# Designing a nanobody against Immunity protein 8

The target is Immunity protein 8 of a *Bradyrhizobium* polymorphic toxin system, possibly a single domain of it.

Target sequence: MNNKPTVARVPQVESMANFKITLARIEMISPNERGEDMGLTFRFDRDQTSFTLPIFLNSREFDDTEMVKVARSKLHDAFKQLYSQCEDWQLSDDERRELARLNVRPNTLVP

Starting nanobody (the binder), numbered sequentially along the chain: QVQLQESGGGLEQPGGSLRLSCATSGVDISNYLLGWYRQAPGKQRELVATFNYEGEANYADFVEGRFTISRDNAKNTVYLQMNGLRPEDTAVYYCHALVLDSYTLDADGYWGQGTQVTVSS

The predicted pose of the binder on its target:
Amino acid sequence: MNNKPTVARVPQVESMANFKITLARIEMISPNERGEDMGLTFRFDRDQTSFTLPIFLNSREFDDTEMVKVARSKLHDAFKQLYSQCEDWQLSDDERRELARLNVRPNTLVP
Amino acid sequence: QVQLQESGGGLEQPGGSLRLSCATSGVDISNYLLGWYRQAPGKQRELVATFNYEGEANYADFVEGRFTISRDNAKNTVYLQMNGLRPEDTAVYYCHALVLDSYTLDADGYWGQGTQVTVSS
Repeated sequence: MNNKPTVARVPQVESMANFKITLARIEMISPNERGEDMGLTFRFDRDQTSFTLPIFLNSREFDDTEMVKVARSKLHDAFKQLYSQCEDWQLSDDERRELARLNVRPNTLVP
Repeated sequence: QVQLQESGGGLEQPGGSLRLSCATSGVDISNYLLGWYRQAPGKQRELVATFNYEGEANYADFVEGRFTISRDNAKNTVYLQMNGLRPEDTAVYYCHALVLDSYTLDADGYWGQGTQVTVSS
């Protein structure tokens, strides 16, 4: 019998990997109803997670040469808030061990 | 070391044309977000055109279809074709290159020294 009774490889390694962050696009647009006339699109890549986020700025509020610094600051604030909102989504060590124990028995395919 | 050098500026009549070049070294421009900025006397430096990482061009509203940004990866060079020049286009034009990744996070990027464009009637 090829059954491993311990918590096999916990997928903690992904939490140690950094995202590759790139600035994919700068767009100068006609002002929207909030007066935003500039969009910066950031791309975030990691093995199992990839996404893009646009940040919209009002160019009247900053020097054009500062747009990346301003956009990064807005990203930081957004991520800080999202982290706080999602903090209890993290599995505890006990929950991780229990899920690993249950998956030793039946093969359950999840799409 | 990344270096950018603009050329192609000069004196032109209204309605005339100029082609600016930005020769780059120490970098593969296909890995950078590229742009042209301009600074008129007494004004802040403003974004004119960008060439996005995926090869799309974007322009400030004041360009009004008169300018075209392009690149030649084999020559490691970025261009700004300027047609229909107007006196308000008079400025120093700067080439800018930026990459942002998780380890270098250099929000300022790299600047050339600029090339003067003067449009006078």

Every structure and effect on binding described here was computed, not measured in an experiment.

## Step 1: Thr50Arg, Asn52Glu, Ser102Asn

In the binder's CDR2, Thr50 rested on target Ile26 and hydrogen-bonded to its backbone, while Asn52 lay against target Arg25. Ser102, in CDR3, grazed target Ile21.

When introduced together, these mutations were predicted to impair binding severely. No reliable bound structure emerged. A long arginine may not fit where threonine sat close to the target strand, though the three effects could not be separated.

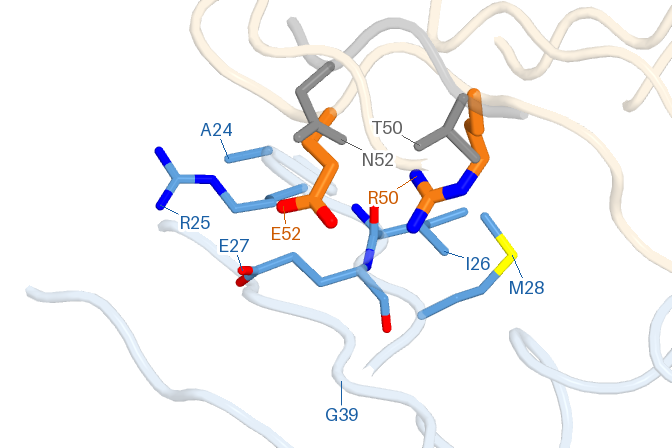
Thr50Arg and Asn52Glu near target Arg25 and Ile26, overlaid on the earlier pose, with old side chains gray, new ones orange and target residues blue. Only one of the repeated predictions is pictured each time, with dashes for its possible hydrogen bonds; the text follows the consensus of the predictions, so the two can differ.

## Step 2: Thr50Ala, Leu98Val, Ser102Asn, Tyr103Thr

Binder Thr50 held target Ile26, and Tyr103 leaned on target Asn18. Leu98 brushed target Leu23 and Val68, as Ser102 did Ile21.

The resulting nanobody was predicted to be a far looser binder than the best design so far, and could not be placed with confidence. Alanine lacks threonine's hydroxyl, so a lost hydrogen bond to target Ile26 was one plausible cause.

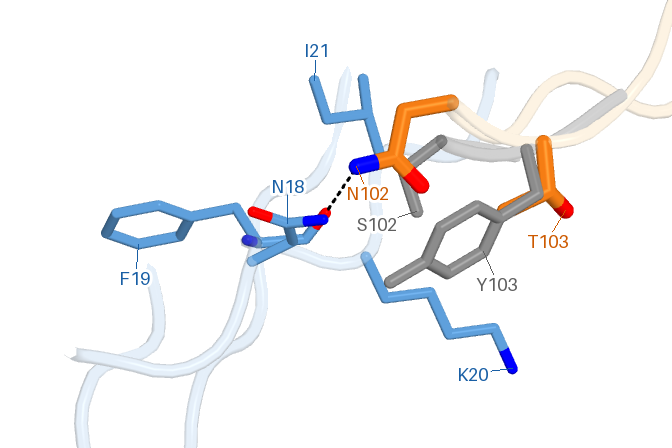
Ser102Asn and Tyr103Thr beside target Asn18 to Ile21.

## Step 3: Asn58Gln

Binder Asn58, in CDR2, lay against target Glu27 and Met28 and hydrogen-bonded to the Met28 backbone.

The Asn58Gln variant was predicted to bind worse, and its placement was uncertain. Glutamine offers the same amide one carbon farther out, which suggested that this site is sensitive to reach as well as chemistry.

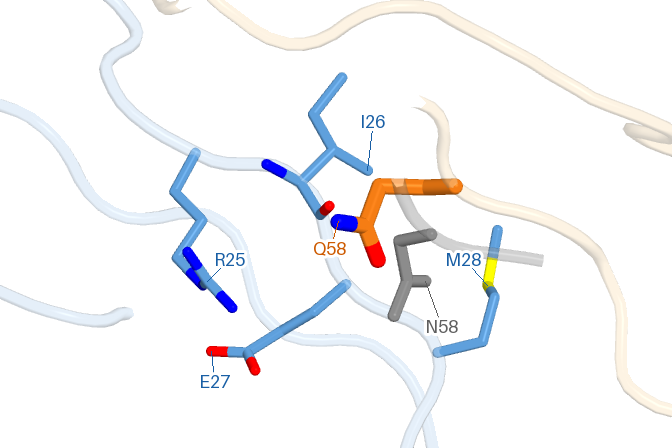
Asn58Gln beside target Glu27 and Met28.

## Step 4: Leu33Glu, Asn58Lys, Asp101Phe

Binder Leu33, in CDR1, covered target Leu23 and Ile26, and Asn58 bonded to target Met28. Asp101 had no lasting contact.

These mutations greatly weakened predicted binding, leaving no dependable model of the complex. Burying glutamate against hydrophobic side chains is generally costly, and replacing Asn58 may have added to the damage.

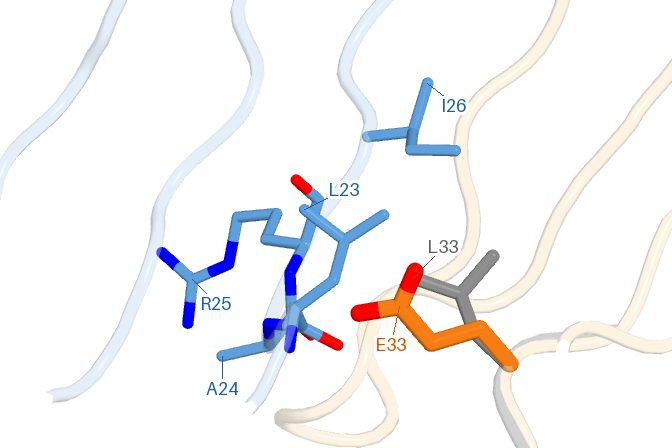
Leu33Glu near target Leu23 and Ile26, overlaid on the earlier pose.

## Step 5: Tyr103Asp

The ring of binder Tyr103, in CDR3, rested on target Asn18, just before the strand that begins at Lys20.

Tyr103Asp gave a tighter predicted binder and became the best design so far. The aspartate made no persistent contact, but neighboring Ser102 gained a backbone-to-backbone hydrogen bond with target Ile21. Removing the ring may have let the loop settle against the strand.

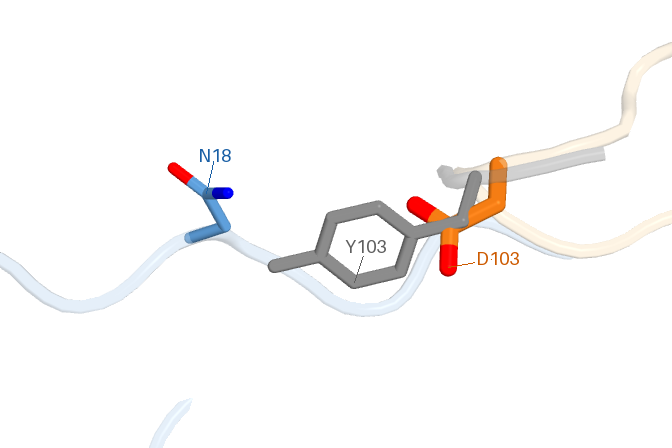
Tyr103Asp with target Asn18.

## Step 6: Ser102Trp

Binder Ser102 now lay against target Ile21, backbone bonded to backbone.

The Ser102Trp variant was expected to bind worse than the step 5 design. Tryptophan kept both interactions, but binder Asn52 lost its contact with target Arg25 and a hydrogen bond it had formed to the Ile26 backbone. The bulky ring may have nudged the binder enough to loosen CDR2.

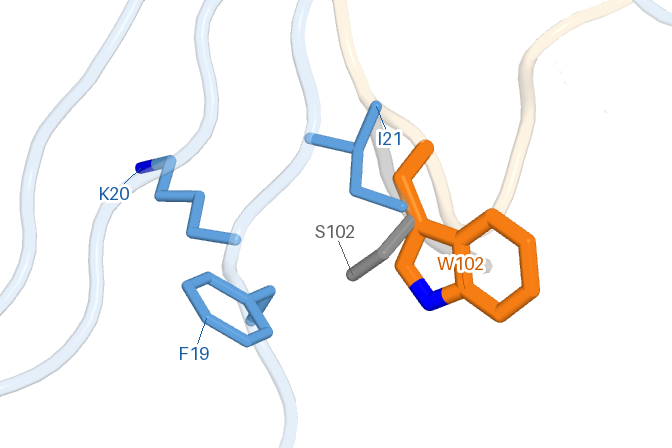
Ser102Trp beside target Phe19, Lys20 and Ile21.

## Step 7: Asn52Tyr, Tyr53His, Asp101Tyr, Ser102Thr

Binder Asn52 engaged target Arg25 and Ile26, Tyr53 rested on target Ala24, and Ser102 paired with target Ile21. Asp101 skimmed target Lys20 to Thr22.

Together, the mutations were predicted to impair binding sharply, and no trustworthy arrangement was found. Tyrosine at position 52 was probably too large to copy asparagine's close approach to the backbone, although it was not tested alone.

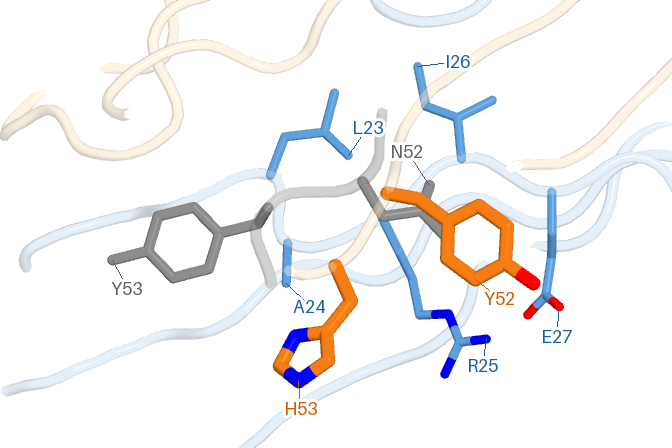
Asn52Tyr and Tyr53His along target Leu23 to Glu27.

## Step 8: Tyr32Ser, Glu54Asp, Glu56Gln, Leu105Val

Binder Tyr32 and Glu56 had no stable contacts at this stage, and Glu54 only grazed target Arg25. Leu105, in CDR3, touched target Ile21 and had a backbone hydrogen bond to target Arg72.

The result was a tighter predicted binder than the step 5 design, and all four mutations were carried forward. Asp54 formed a salt bridge with target Arg25, which Gln56 brushed, while Ser32 stayed clear. Val105 kept the old interactions and added target Thr22, Leu23 and Phe42. Binder Leu33 also reached target Arg25, and Leu100 reached Thr22. Better charge pairing and snugger packing could both have contributed.

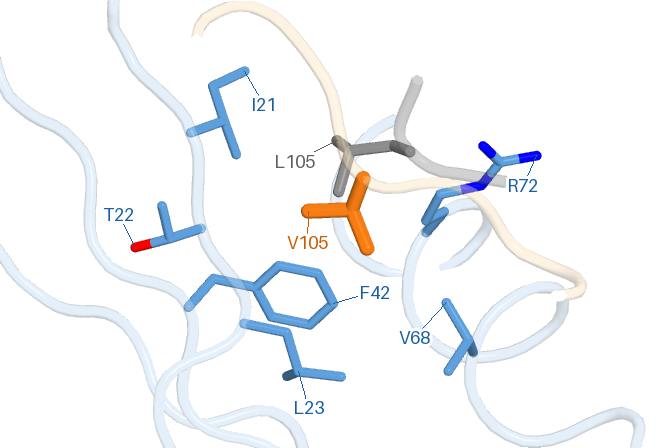
Leu105Val among target Ile21, Thr22, Leu23, Phe42 and Arg72.

## Step 9: Leu33Glu, Leu100Met, Asp101Gly, Val105Asn

Binder Leu33 covered target Leu23, Arg25 and Ile26, while Val105 occupied the site by target Phe42. Leu100 touched target Thr22, and Asp101 skimmed Lys20.

This variant was predicted to bind far worse, with no convincing bound structure. Glutamate and asparagine both brought polar groups to largely hydrophobic surfaces, where little would likely repay the cost of shedding water.

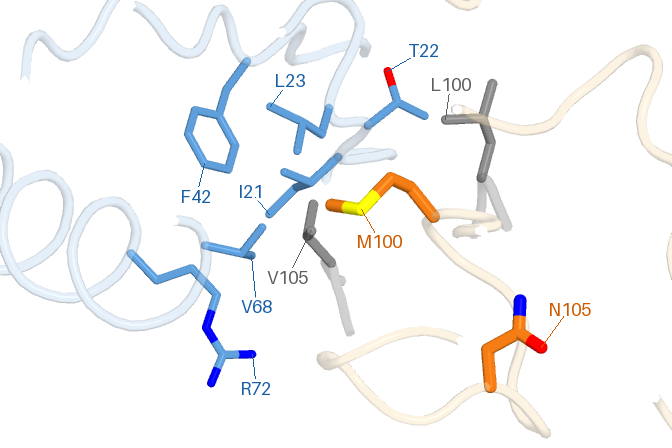
Leu100Met and Val105Asn near target Thr22, Leu23 and Phe42, overlaid on the earlier pose.

## Step 10: Tyr53Met, Ala57Ser, Asp101Ile

Binder Tyr53 lay on target Ala24 and shared a backbone hydrogen bond with it. Ala57 had no regular contact, and Asp101 had only a faint one with target Lys20.

These mutations improved predicted binding, making this the best design so far. Met53 preserved both Ala24 interactions, while Ser57 and Ile101 made no lasting contact. Binder Leu98 gained target Val68, Leu100 gained Lys20, and Asp103 formed a backbone bond with Ile21, although Val105 no longer pressed against that residue. The benefit may have come indirectly, through a reseated CDR3.

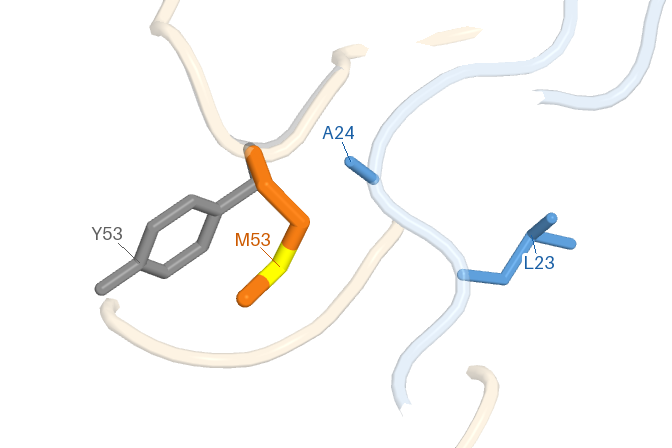
Tyr53Met beside target Leu23 and Ala24.

## Step 11: Leu33Tyr, Met53Ser, Asp103Tyr, Val105Leu

Binder Leu33 sat over target Leu23, Arg25 and Ile26, and Met53 over Ala24. Asp103 and Val105 both made backbone bonds to target Ile21.

The variant was a far looser predicted binder than the step 10 design, and its position was unresolved. It reversed the favorable mutation of step 5, and the larger residue at position 33 may also have crowded the strand.

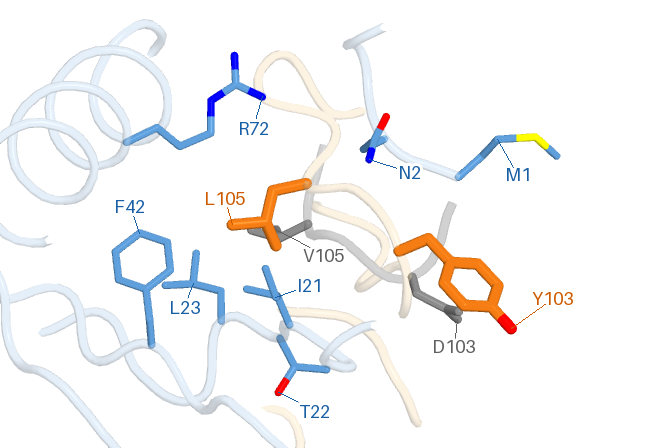
Val105Leu and Asp103Tyr near target Ile21, Leu23 and Phe42.

## Step 12: Asp54Ser, Asn58Gly, Leu98Gly

Binder Asp54 paired with target Arg25, Asn58 bonded to target Met28, and Leu98 bridged target Leu23 and Val68.

This variant was expected to bind much worse, and yielded no credible complex. Each mutation removed an interacting group (a charge, an amide or a hydrophobic side chain), so the losses probably accumulated.

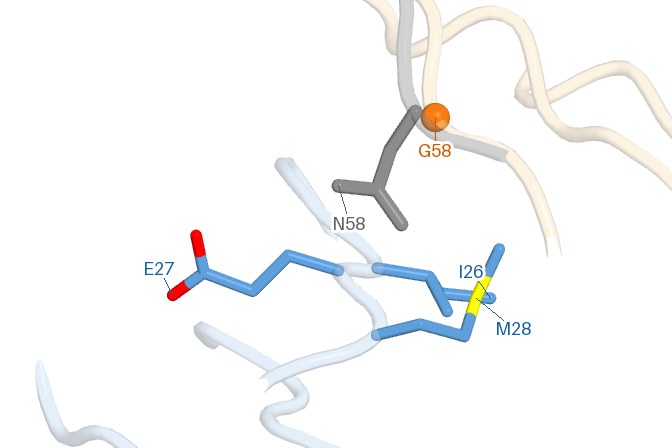
Asn58Gly beside target Ile26, Glu27 and Met28.

## Step 13: Leu33Tyr, Asn52Ser, Asp103Tyr

Binder Leu33 and Asn52 both touched target Arg25 and Ile26, while Asp103 paired with target Ile21.

Introducing these mutations severely impaired predicted binding and left the docking uncertain. Serine may have been too short to reach the target's Ile26 backbone, but the two tyrosines shared with step 11 were also suspects.

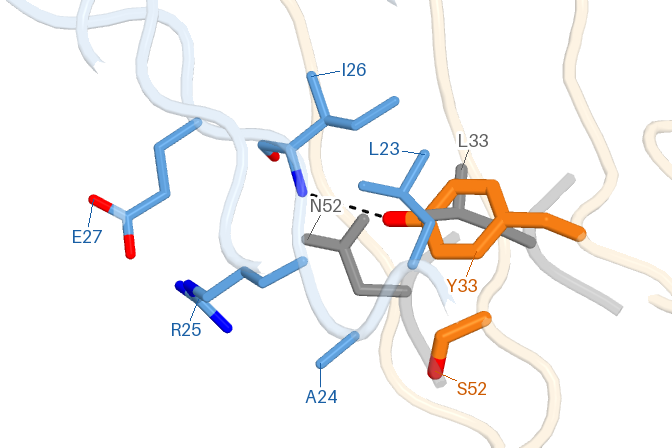
Leu33Tyr and Asn52Ser along target Leu23 to Glu27.

## Step 14: Met53His, Asn58His, Tyr59Phe, Val105Phe

Binder Met53 held target Ala24, Asn58 bonded to target Met28, and Tyr59 brushed Met28. Val105 touched target Thr22 and Phe42.

The resulting nanobody was a much looser predicted binder than the best design so far. His53 lost Ala24, His58 met target Ile26 and Glu27 without the Met28 bond, and Phe59 changed little. Phe105 spread onto target Leu23 and Val68 but lost the backbone bond to Ile21. Binder Leu98 left target Val68, while Asp108 gained a salt bridge with target Lys69. The new contacts apparently could not replace the hydrogen bonds along the strand.

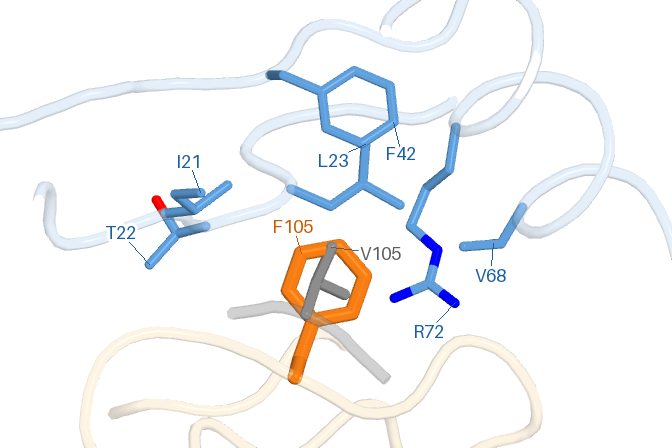
Val105Phe among target Ile21, Leu23, Phe42 and Val68.

## Step 15: Leu33Glu, Asn52Asp, Asn58Tyr

Binder Leu33 covered target Leu23 and Ile26, while Asn52 and Asn58 bonded to the target backbone at Ile26 and Met28.

This variant was predicted to bind far worse and could not be reliably positioned. Besides putting charge on hydrophobic surface, it removed both amides. Aspartate matches asparagine in size but normally cannot donate a hydrogen bond, which may have mattered.

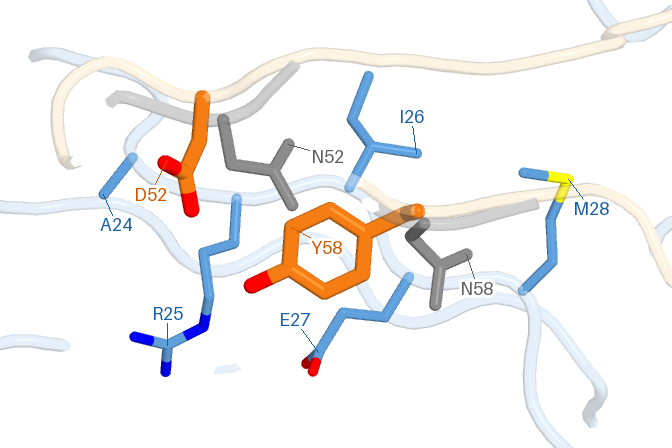
Asn58Tyr and Asn52Asp along target Arg25 to Met28, overlaid on the earlier pose.

## Step 16: Leu33Phe, Asn52Asp, Asn58Asp, Val105Leu

Binder Leu33, Asn52 and Asn58 lined the target strand between Leu23 and Met28, and Val105 paired with target Ile21.

These mutations weakened predicted binding. Phe33 added target Ala24 and Asp58 kept a bond to Met28, but Asp52 merely skimmed Ala24 and Arg25. Leu105 touched target Leu23, Phe42 and Val68 without the Ile21 bond. Binder Thr50 and Met53 also lost their bonds to target Ile26 and Ala24, suggesting that the larger side chains had displaced the binder along the strand.

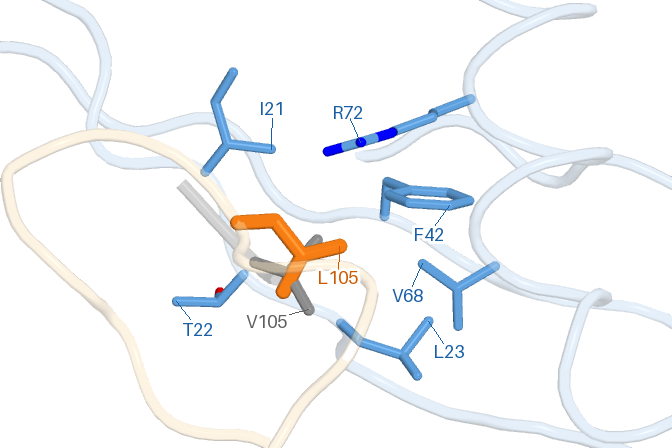
Val105Leu among target Leu23, Phe42, Val68 and Arg72.

## Step 17: Thr50Arg, Leu100Val, Asp103Ser, Asp106Glu

Binder Thr50 bonded to target Ile26, Leu100 lay on target Lys20 and Thr22, and Asp103 paired with target Ile21. Asp106 grazed target Val68 and Arg72.

The outcome was a far looser predicted binder, in a shifted position. Arg50 reached target Met28, Met38 and Ser59 and formed a salt bridge with Asp64. Val100 moved to target Leu23, while Ser103 and Glu106 made only faint contacts. Binder Leu33 abandoned the strand for target Met67. The new salt bridge seemingly did not compensate for the original fit.

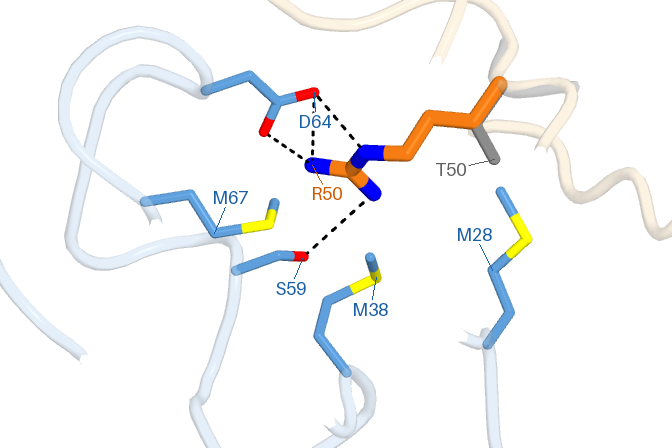
Thr50Arg with target Met28, Met38, Ser59 and Asp64, the old binder overlaid on the new pose.

## Step 18: Asn52Val, Leu98Asp, Leu100Asp, Ala107Glu

Binder Asn52 bonded to target Ile26. Leu98 touched target Leu23 and Val68, Leu100 touched Lys20 and Thr22, and Ala107 touched Lys69.

The variant was expected to bind much worse, and no firm pose was obtained. Although target lysines were nearby, acidic groups were probably poor substitutes for leucine packing, and valine's side chain cannot hydrogen-bond.

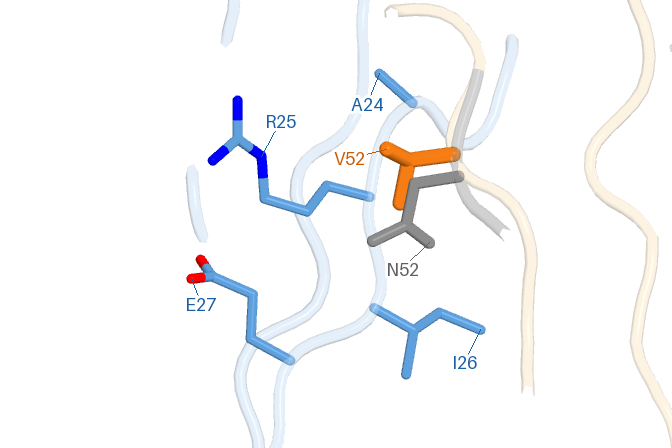
Asn52Val beside target Arg25 and Ile26.

## Step 19: Tyr59Phe, Leu98Asp, Leu100Ala, Val105Ala

Binder Tyr59 brushed target Met28, Leu98 spanned target Leu23 and Val68, and Leu100 met Lys20 and Thr22. Val105 linked target Ile21, Thr22, Phe42 and Arg72.

These mutations greatly impaired predicted binding. Phe59 and Ala100 retained the old contacts, but Asp98 kept only Leu23, and Ala105 disengaged. A backbone bond to target Ile21 passed from binder Asp103 to Ile101, and Ala107 left target Lys69. With less hydrophobic bulk, CDR3 probably slipped out of register.

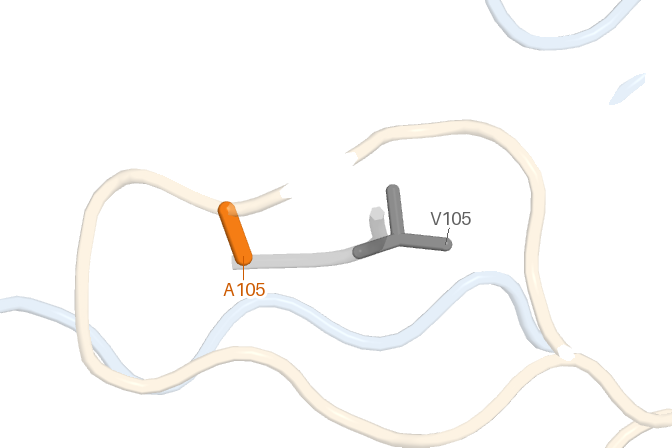
Val105Ala, with the old binder overlaid on the new pose and no target residue close enough to draw.

## The final design

The step 10 design was the best overall, with a confidently modelled interface and far better predicted binding than the start. It carried Tyr32Ser, Tyr53Met, Glu54Asp, Glu56Gln, Ala57Ser, Asp101Ile, Tyr103Asp and Leu105Val.

Final sequence: QVQLQESGGGLEQPGGSLRLSCATSGVDISNSLLGWYRQAPGKQRELVATFNMDGQSNYADFVEGRFTISRDNAKNTVYLQMNGLRPEDTAVYYCHALVLISDTVDADGYWGQGTQVTVSS

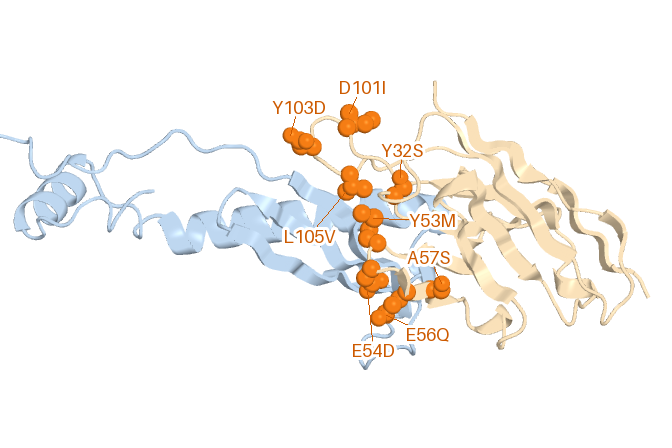
The final complex, with the target pale blue, the binder pale orange and side chains that differ from the start as orange spheres.

## What this target wants from a binder

The predictions favored a binder that follows the target strand from Lys20 to Met28. In CDR2, that meant compact polar side chains at Thr50, Asn52 and Asn58 for the backbone of target Ile26 and Met28, a backbone bond from position 53 to Ala24, and Asp54 opposite Arg25. In CDR3, it meant aspartate over tyrosine at 103, with the backbones of residues 103 and 105 paired to target Ile21.

The preferred packing came from medium-sized hydrophobic residues: binder Leu33 over target Leu23 and Ile26, Leu98 against Leu23 and Val68, Leu100 against Lys20 and Thr22, and Val105 beside Phe42. Framework residues Tyr37, Gln44, Arg45, Leu47 and Trp111 contacted the target around Asp63 to Met67, but were never varied.

The predictions disfavored polar or charged replacements at those hydrophobic positions, aromatic rings at 33 and 102, and every replacement tried at 50, 52 and 58. Only Tyr103Asp, Asn58Gln and Ser102Trp were tested singly, so the other preferences are inferences from combined mutations.